The binder covers a patch of β-strands and adjoining loops on a bacterial copper-binding protein, a surface that mixes hydrophobic side chains with polar groups and accessible backbone. The binder is a nanobody, numbered sequentially along its chain rather than by an antibody convention. All structures and effects on binding described here are computed predictions, not laboratory measurements.

Target sequence: MADGPVATGKTVSVPATTSGSKTLHVKMESTKFVPDEVTVETGTTIIWVNEDTVKHNVTSSDGSFQSEDLVKGGAYSFTFREPGTYEYTCTLHPPGMKGTVIVED

Starting nanobody: QVQLVESGGGLVQPGGSLRLSCAASGSISNMLAVGWYRQAPGEQRESVASMFVFGKYYYADSVKGRFTISRDNAKNTVALQMNSLKPEDTAVYYCHALGLEGDGGKNYWGQGTQVTVSS

Predicted complex (target, then binder):
Amino acid sequence: MADGPVATGKTVSVPATTSGSKTLHVKMESTKFVPDEVTVETGTTIIWVNEDTVKHNVTSSDGSFQSEDLVKGGAYSFTFREPGTYEYTCTLHPPGMKGTVIVED
Amino acid sequence: QVQLVESGGGLVQPGGSLRLSCAASGSISNMLAVGWYRQAPGEQRESVASMFVFGKYYYADSVKGRFTISRDNAKNTVALQMNSLKPEDTAVYYCHALGLEGDGGKNYWGQGTQVTVSS
């Protein structure tokens, strides 16, 4: 199992805490998710905050989560309870504005 | 099940100050975000200021340096100190919280308090 980057230049792993809520911030700026790929454990809540001047949303490819269109300063959260790989996009700015959440047990 | 109630709105002259307060019926210490939005007639609601659980603040560009958000977890309140008020700050101000419920976060909104900046 390689722990090095699979794609160039990012992956953030956060150590587990038992039954405690873990949170991770992903920002939306310059029509990108930052970071655009994260690895988290089950039970992690991700909070997306729109820091861009235009509206954005967070829409999963498999339909498991979807935000409203968020104004600047607006936020959306989702708690990932099942292991898996979750692709998502902003439907207002395809195809370049996309992200991935990798959830590990 | 959190209820949010705003107070402190009113009429003020340009350049004046107001302090808005938001009392919560349940604990706000576990919220993912607490903050203030505002909406003027005929306009979209905008985020004014927020405190996030990850330790960062958001302020709208139009209020930076004039408004300060704070939280008192013991009193279960969120406040917005508004200084150097301008007519364009006239709006209904809503307290907001983003909480953990189910898989997605839950938004809690107050009923709103009117702020009018006018000579």

In the starting model, the binder's CDR2 residues F52 and F54 cover target V49, with F54 also reaching H25 and I47. Binder L32 meets I47, Y58 lies against K72 and G73, and D61 forms a salt bridge with K72. CDR3 runs along the target strand carrying S77 to T79. Each candidate is compared with the reference, the best design so far, which is initially the starting nanobody.

## Candidate 1: G105→S

The G105→S variant, built from the reference, is predicted to be the weaker binder. In CDR3, G105 hydrogen-bonds through its backbone to target S77. Serine still bonds to the S77 backbone, but the backbone-to-backbone pairing disappears and the pose shifts. Binder F54 leaves target H25, I47 and V49 for T23, while F52 gains A75. Even a small side chain here appears to disturb the wider interface.

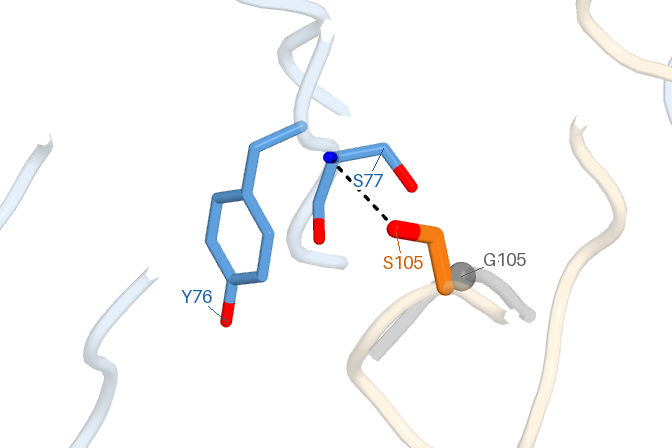
G105→S near target Y76 and S77, with the old binder laid onto the new pose, the old side chain in gray, the new one in orange and target residues in blue. Only one of the repeated predictions is pictured each time, with dashes for its possible hydrogen bonds; the discussion ignores those that don't recur across predictions.

## Candidate 2: F54→I

In the F54→I variant, the predicted interaction with the target is greatly weakened. The CDR2 phenylalanine spans target H25, I47 and V49, whereas the isoleucine variant cannot be placed reliably. Hydrophobicity alone seems insufficient, and the patch probably needs the reach and flat face of a ring.

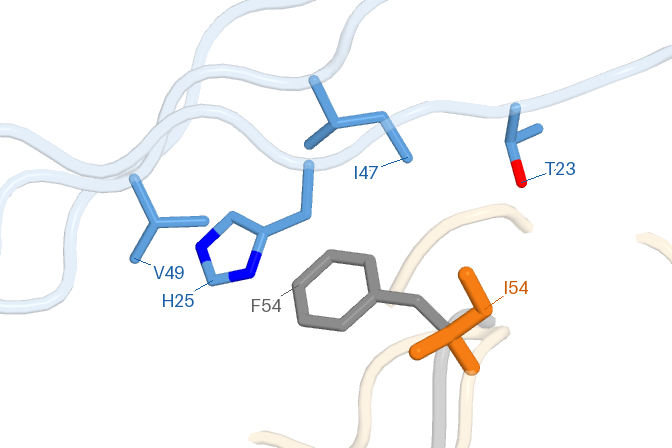
F54→I laid onto the earlier design's pose, near target T23, H25, I47 and V49.

## Candidate 3: G105→T

If the binder is given G105→T, it is expected to bind the target less well. Threonine touches target Y76 and hydrogen-bonds to S77, and binder F52 picks up A75. As with serine, however, the backbone pairing with S77 is lost, and the added contacts apparently do not make up for it.

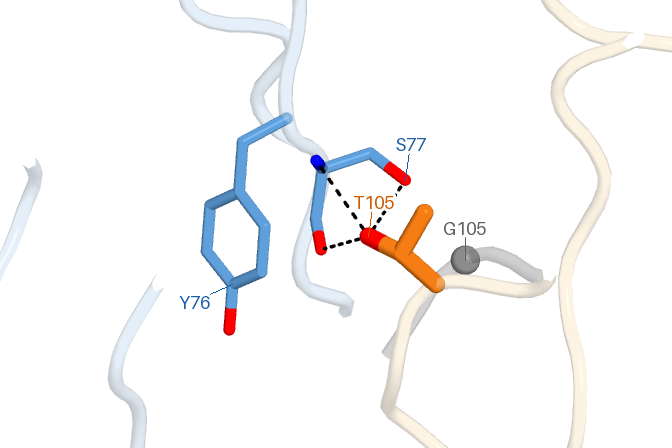
G105→T beside target Y76 and S77, with the old binder laid onto the new pose.

## Candidate 4: L32→F

When L32→F is introduced into the reference, predicted binding declines sharply. The CDR1 leucine rests against target I47, and with phenylalanine no dependable pose emerges. The larger, rigid ring may not fit the space that leucine occupies.

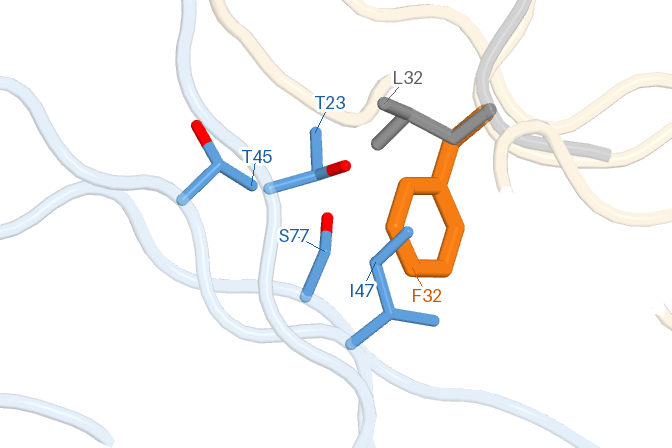
L32→F laid onto the earlier design's pose, near target T23, T45, I47 and S77.

## Candidate 5: Y58→Q

Built from the reference, the Y58→Q variant is a far weaker binder in the prediction. The CDR2 tyrosine lies against target K72 and G73, and its replacement leaves the binding arrangement uncertain. A ring can cover a lysine's aliphatic stem and the bare backbone of a glycine, which a flexible, polar glutamine probably does poorly.

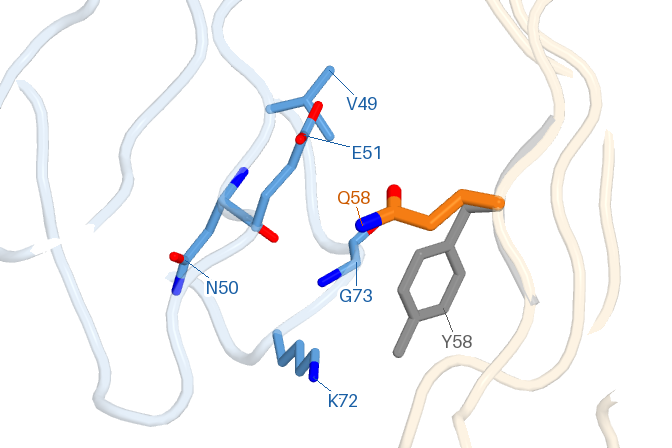
Y58→Q laid onto the earlier design's pose, near target V49, N50, E51, K72 and G73.

## Candidate 6: D103→N

In the D103→N variant, the modelled interaction is essentially preserved. In CDR3, D103 contacts target F78, pairs with the T79 backbone and forms a salt bridge with R81. Asparagine keeps the F78 and T79 interactions and meets R81 through packing and a hydrogen bond, which seems an adequate substitute in this setting. With no predicted gain, the reference keeps aspartate.

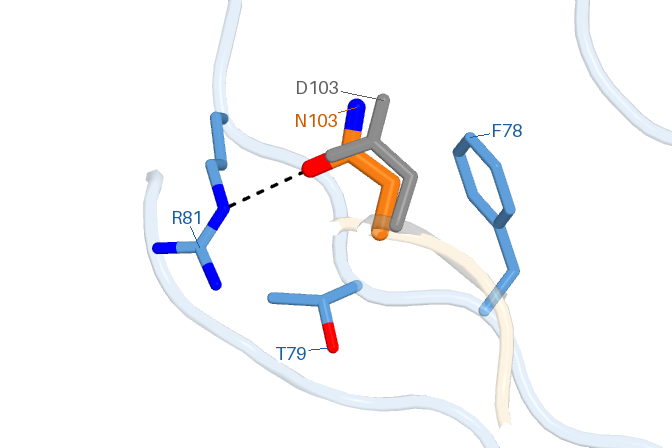
D103→N beside target F78, T79 and R81, with the old binder laid onto the new pose.

## Candidate 7: D103→G

Given D103→G, the binder is predicted to hold the target more weakly. The backbone bond to target T79 survives, but the F78 contact and R81 salt bridge go with the side chain, despite a new contact between binder F52 and target A75. Set beside the asparagine result, this suggests that a side chain reaching F78 and R81 contributes beyond backbone pairing.

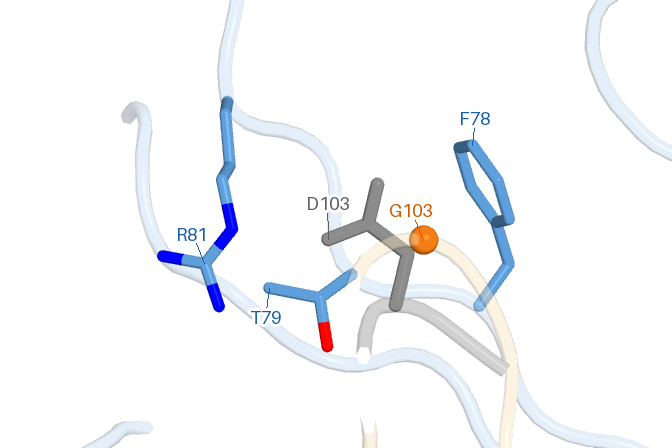
D103→G with target F78, T79 and R81.

## Candidate 8: Y58→F

When Y58→F enters the reference, predicted binding improves. Phenylalanine keeps the contacts with target K72 and G73 and adds M1. Together with the glutamine result, this points to the ring as the useful part of tyrosine, and removing the hydroxyl may suit the nonpolar methionine nearby. This candidate becomes the reference.

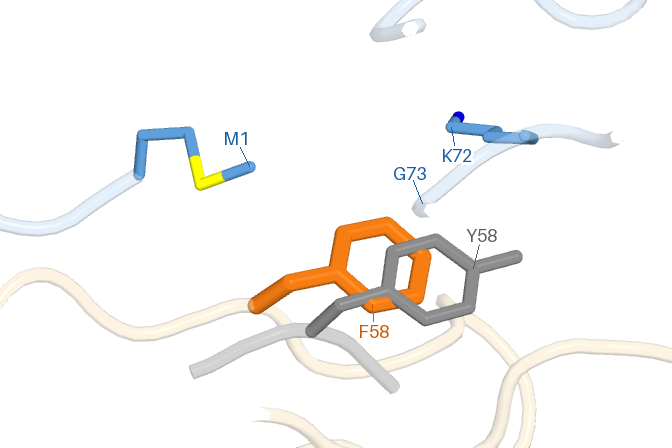
Y58→F with target M1, K72 and G73.

## Candidate 9: G104→N

The G104→N variant, made from the reference that now carries F58, is predicted to be the stronger binder. This CDR3 glycine only grazes target S77 and F78. Asparagine hydrogen-bonds to Y76 and rests against F78, although binder L100 loses its packing against T45. The amide appears to engage surface that glycine leaves unused, and N104 is carried forward.

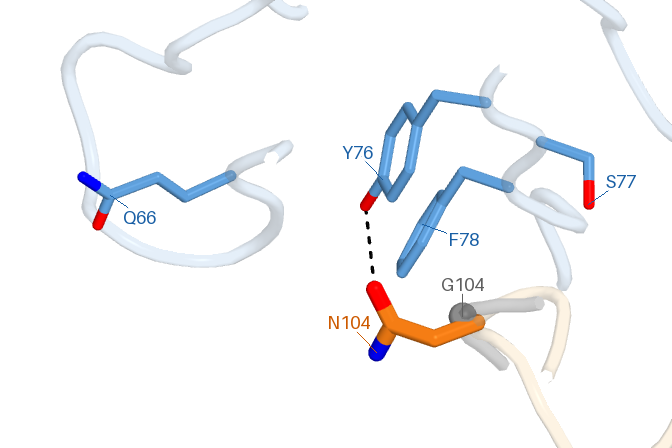
G104→N with target Q66, Y76, S77 and F78.

## Candidate 10: V53→Y

In the V53→Y variant, the computed interaction is weakened. The CDR2 valine contacts target T23. Tyrosine keeps that contact, bonds to the T23 backbone and reaches I47, but binder L32 loses its own hold on I47. The ring may therefore displace a useful neighbor, so that richer local contacts bring no overall benefit.

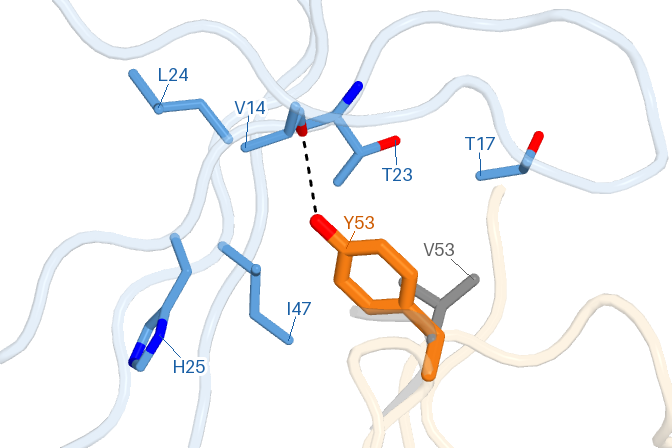
V53→Y with target V14, T17, T23, L24, H25 and I47.

## Candidate 11: G105→M

If the binder carries G105→M, it is expected to bind far worse. The glycine's backbone bonds to target S77 are present in the reference, but the variant has no trustworthy pose. Methionine is flexible, yet probably too long for a position where the chains approach so closely.

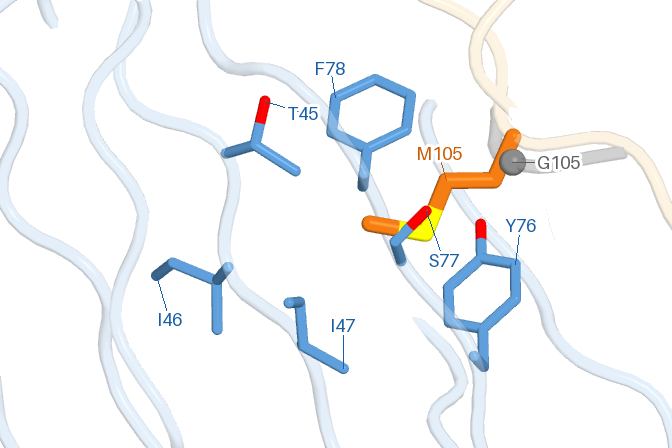
G105→M laid onto the earlier design's pose, near target T45, I46, I47, Y76, S77 and F78.

## Candidate 12: G105→F

With G105→F in the reference, predicted binding falls steeply. The complex again cannot be modelled with confidence. Although target Y76 and F78 are nearby aromatic residues, making room for a ring would plausibly force CDR3 away from S77.

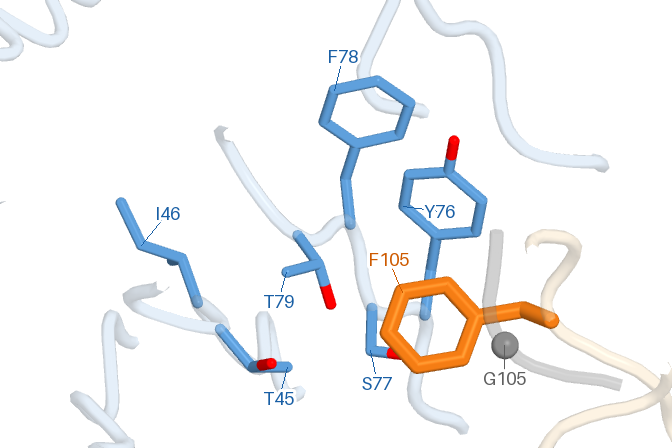
G105→F laid onto the earlier design's pose, near target T45, I46, Y76, S77, F78 and T79.

## Candidate 13: G105→L

The G105→L variant of the reference is predicted to be a much weaker binder. No reliable arrangement replaces the glycine's pairing with target S77. Branched leucine thus behaves like methionine and phenylalanine, suggesting that hydrophobic bulk is unsuitable here whatever its shape.

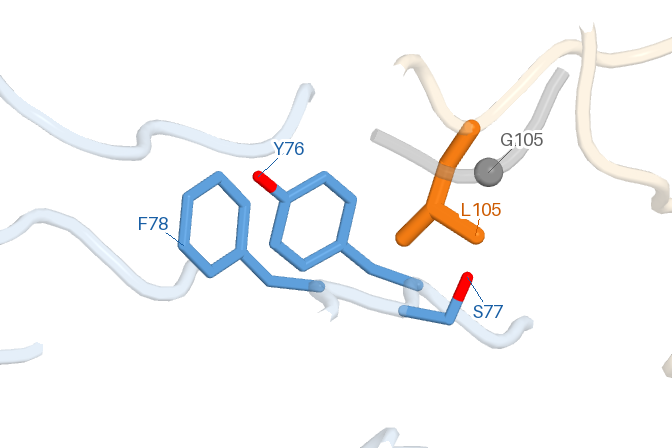
G105→L laid onto the earlier design's pose, near target Y76, S77 and F78.

## Candidate 14: G105→N

In the G105→N variant, the predicted interaction is weakened. Asparagine contacts target Y76 and hydrogen-bonds to S77, but the backbone pairing is lost. The pose shifts, binder F52 gains A75, and binder N104 loses its bond to Y76. Smaller polar residues seem less disruptive than hydrophobic ones here, perhaps because they can still bond to S77, but none matches glycine.

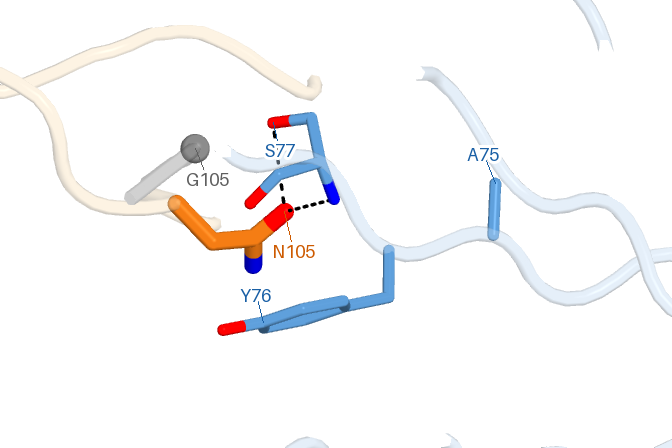
G105→N with target A75, Y76 and S77.

## Candidate 15: L100→K

If the binder receives L100→K, it is predicted to bind the target better. In the reference, this CDR3 leucine makes only glancing contact with target T45 and T79. Lysine hydrogen-bonds to T45, plausibly a better match for a hydroxyl-bearing surface. Binder K56 also gains contacts with target A2 and D3, so the benefit may not be entirely local. K100 joins F58 and N104 in the reference.

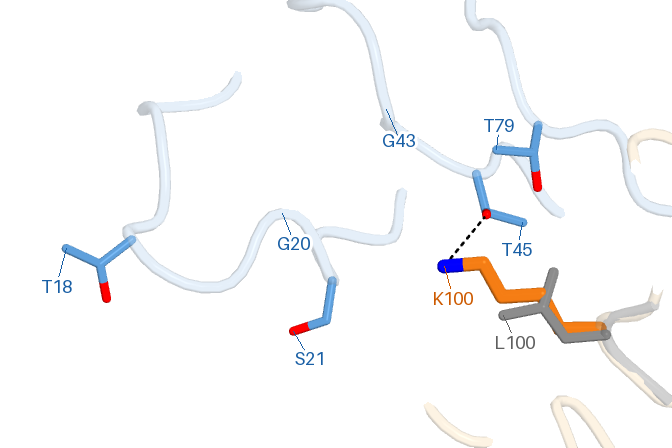
L100→K with target T18, G20, S21, G43, T45 and T79.

## Candidate 16: D103→N

When D103→N is introduced into this updated reference, predicted binding declines. Asparagine again keeps target F78 and T79 and exchanges the R81 salt bridge for a hydrogen bond, while binder K56 gains H25. Unlike in candidate 6, it does not also pack against R81. That difference may matter, but the contacts do not clearly explain why a previously neutral mutation now has a cost.

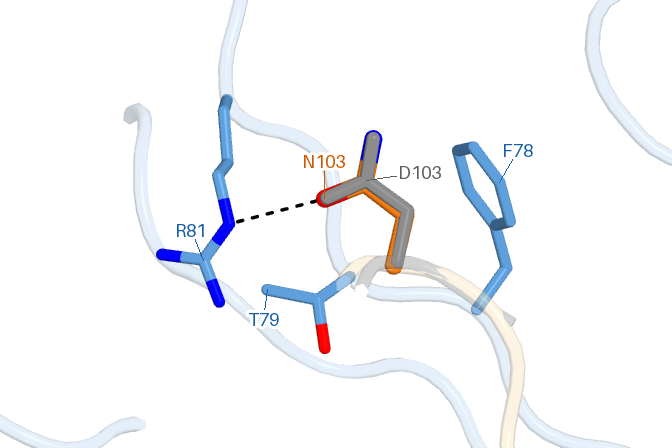
D103→N with target F78, T79 and R81.

## Candidate 17: F52→H

The F52→H variant, built from the reference, is by prediction a far weaker binder. The CDR2 phenylalanine contacts target M1 and V49, whereas histidine retains only V49. Neighboring binder residues also rearrange: F54 loses I47 and gains T23, and K56 gives up A2 and D3 while gaining H25. A smaller, more polar ring seems unable to support this hydrophobic cluster.

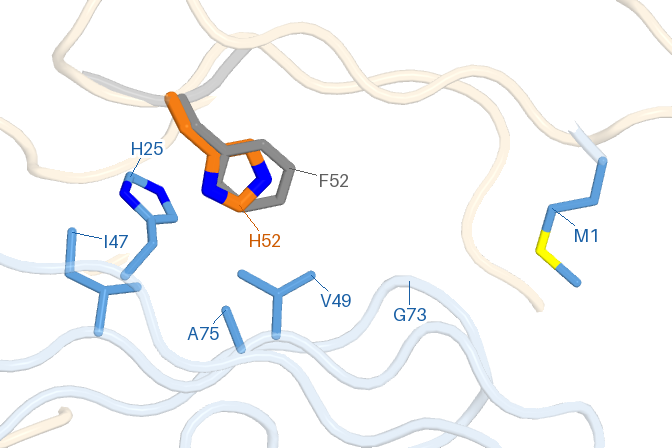
F52→H with target M1, H25, I47, V49, G73 and A75.

## Candidate 18: K56→M

In the K56→M variant, the modelled interaction is about unchanged. The CDR2 lysine lies along target M1, A2 and D3 and bonds to the A2 backbone. Methionine contacts H25 instead, and binder F52 gains A75. Either the exchanged contacts balance or those at the target's N-terminus contribute little. The reference keeps lysine.

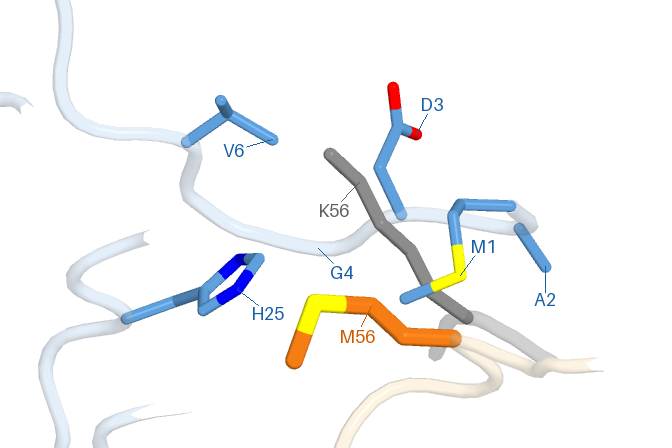
K56→M with target M1, A2, D3, G4, V6 and H25.

## The final design

The best design overall is candidate 15, which combines Y58→F, G104→N and L100→K. It is predicted to bind far better than the starting nanobody, and its interface is modelled with confidence.

Final nanobody: QVQLVESGGGLVQPGGSLRLSCAASGSISNMLAVGWYRQAPGEQRESVASMFVFGKYFYADSVKGRFTISRDNAKNTVALQMNSLKPEDTAVYYCHALGKEGDNGKNYWGQGTQVTVSS

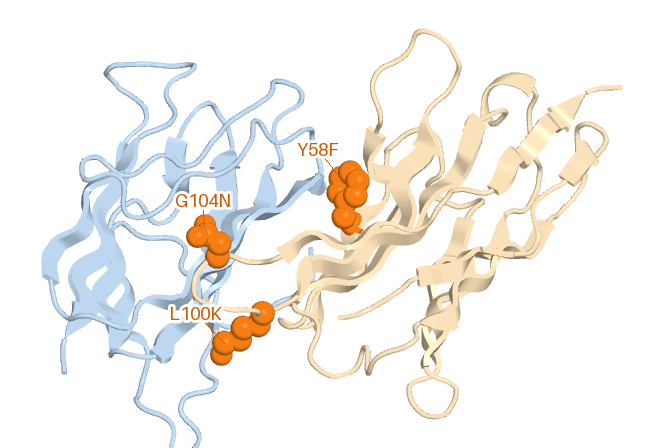
The whole final complex, with the target in pale blue, the binder in pale orange and side chains that differ from the start as orange spheres.

## What the target wants from a binder

The predictions favor nonpolar aromatic cover from CDR2: binder F52 against target M1 and V49, F54 across P5, H25, I47 and V49, and F58 over K72 and G73. Beside these rings, the moderately sized L32 and V53 are preferred to the aromatic replacements tried. Position 56 accepts lysine or methionine. Binder S47 on target G73, L98 on A75 and the D61 salt bridge with K72 persist in the final model, although no candidate tests them.

From CDR3, the predictions favor close backbone pairing with target S77 and T79, flanked by polar side chains: lysine at 100 for T45, aspartate at 103 for R81, and asparagine at 104 for Y76 and F78. Neighboring glycines behave differently, since position 104 profits from a side chain while 105 is best left as glycine.

The changes to avoid, according to these predictions, are any side chain at 105, especially a bulky hydrophobic one, loss of the ring at 54 or 58, a polar ring at 52, added bulk at 32 or 53, and removal of the side chain or, in the final design, the charge at 103.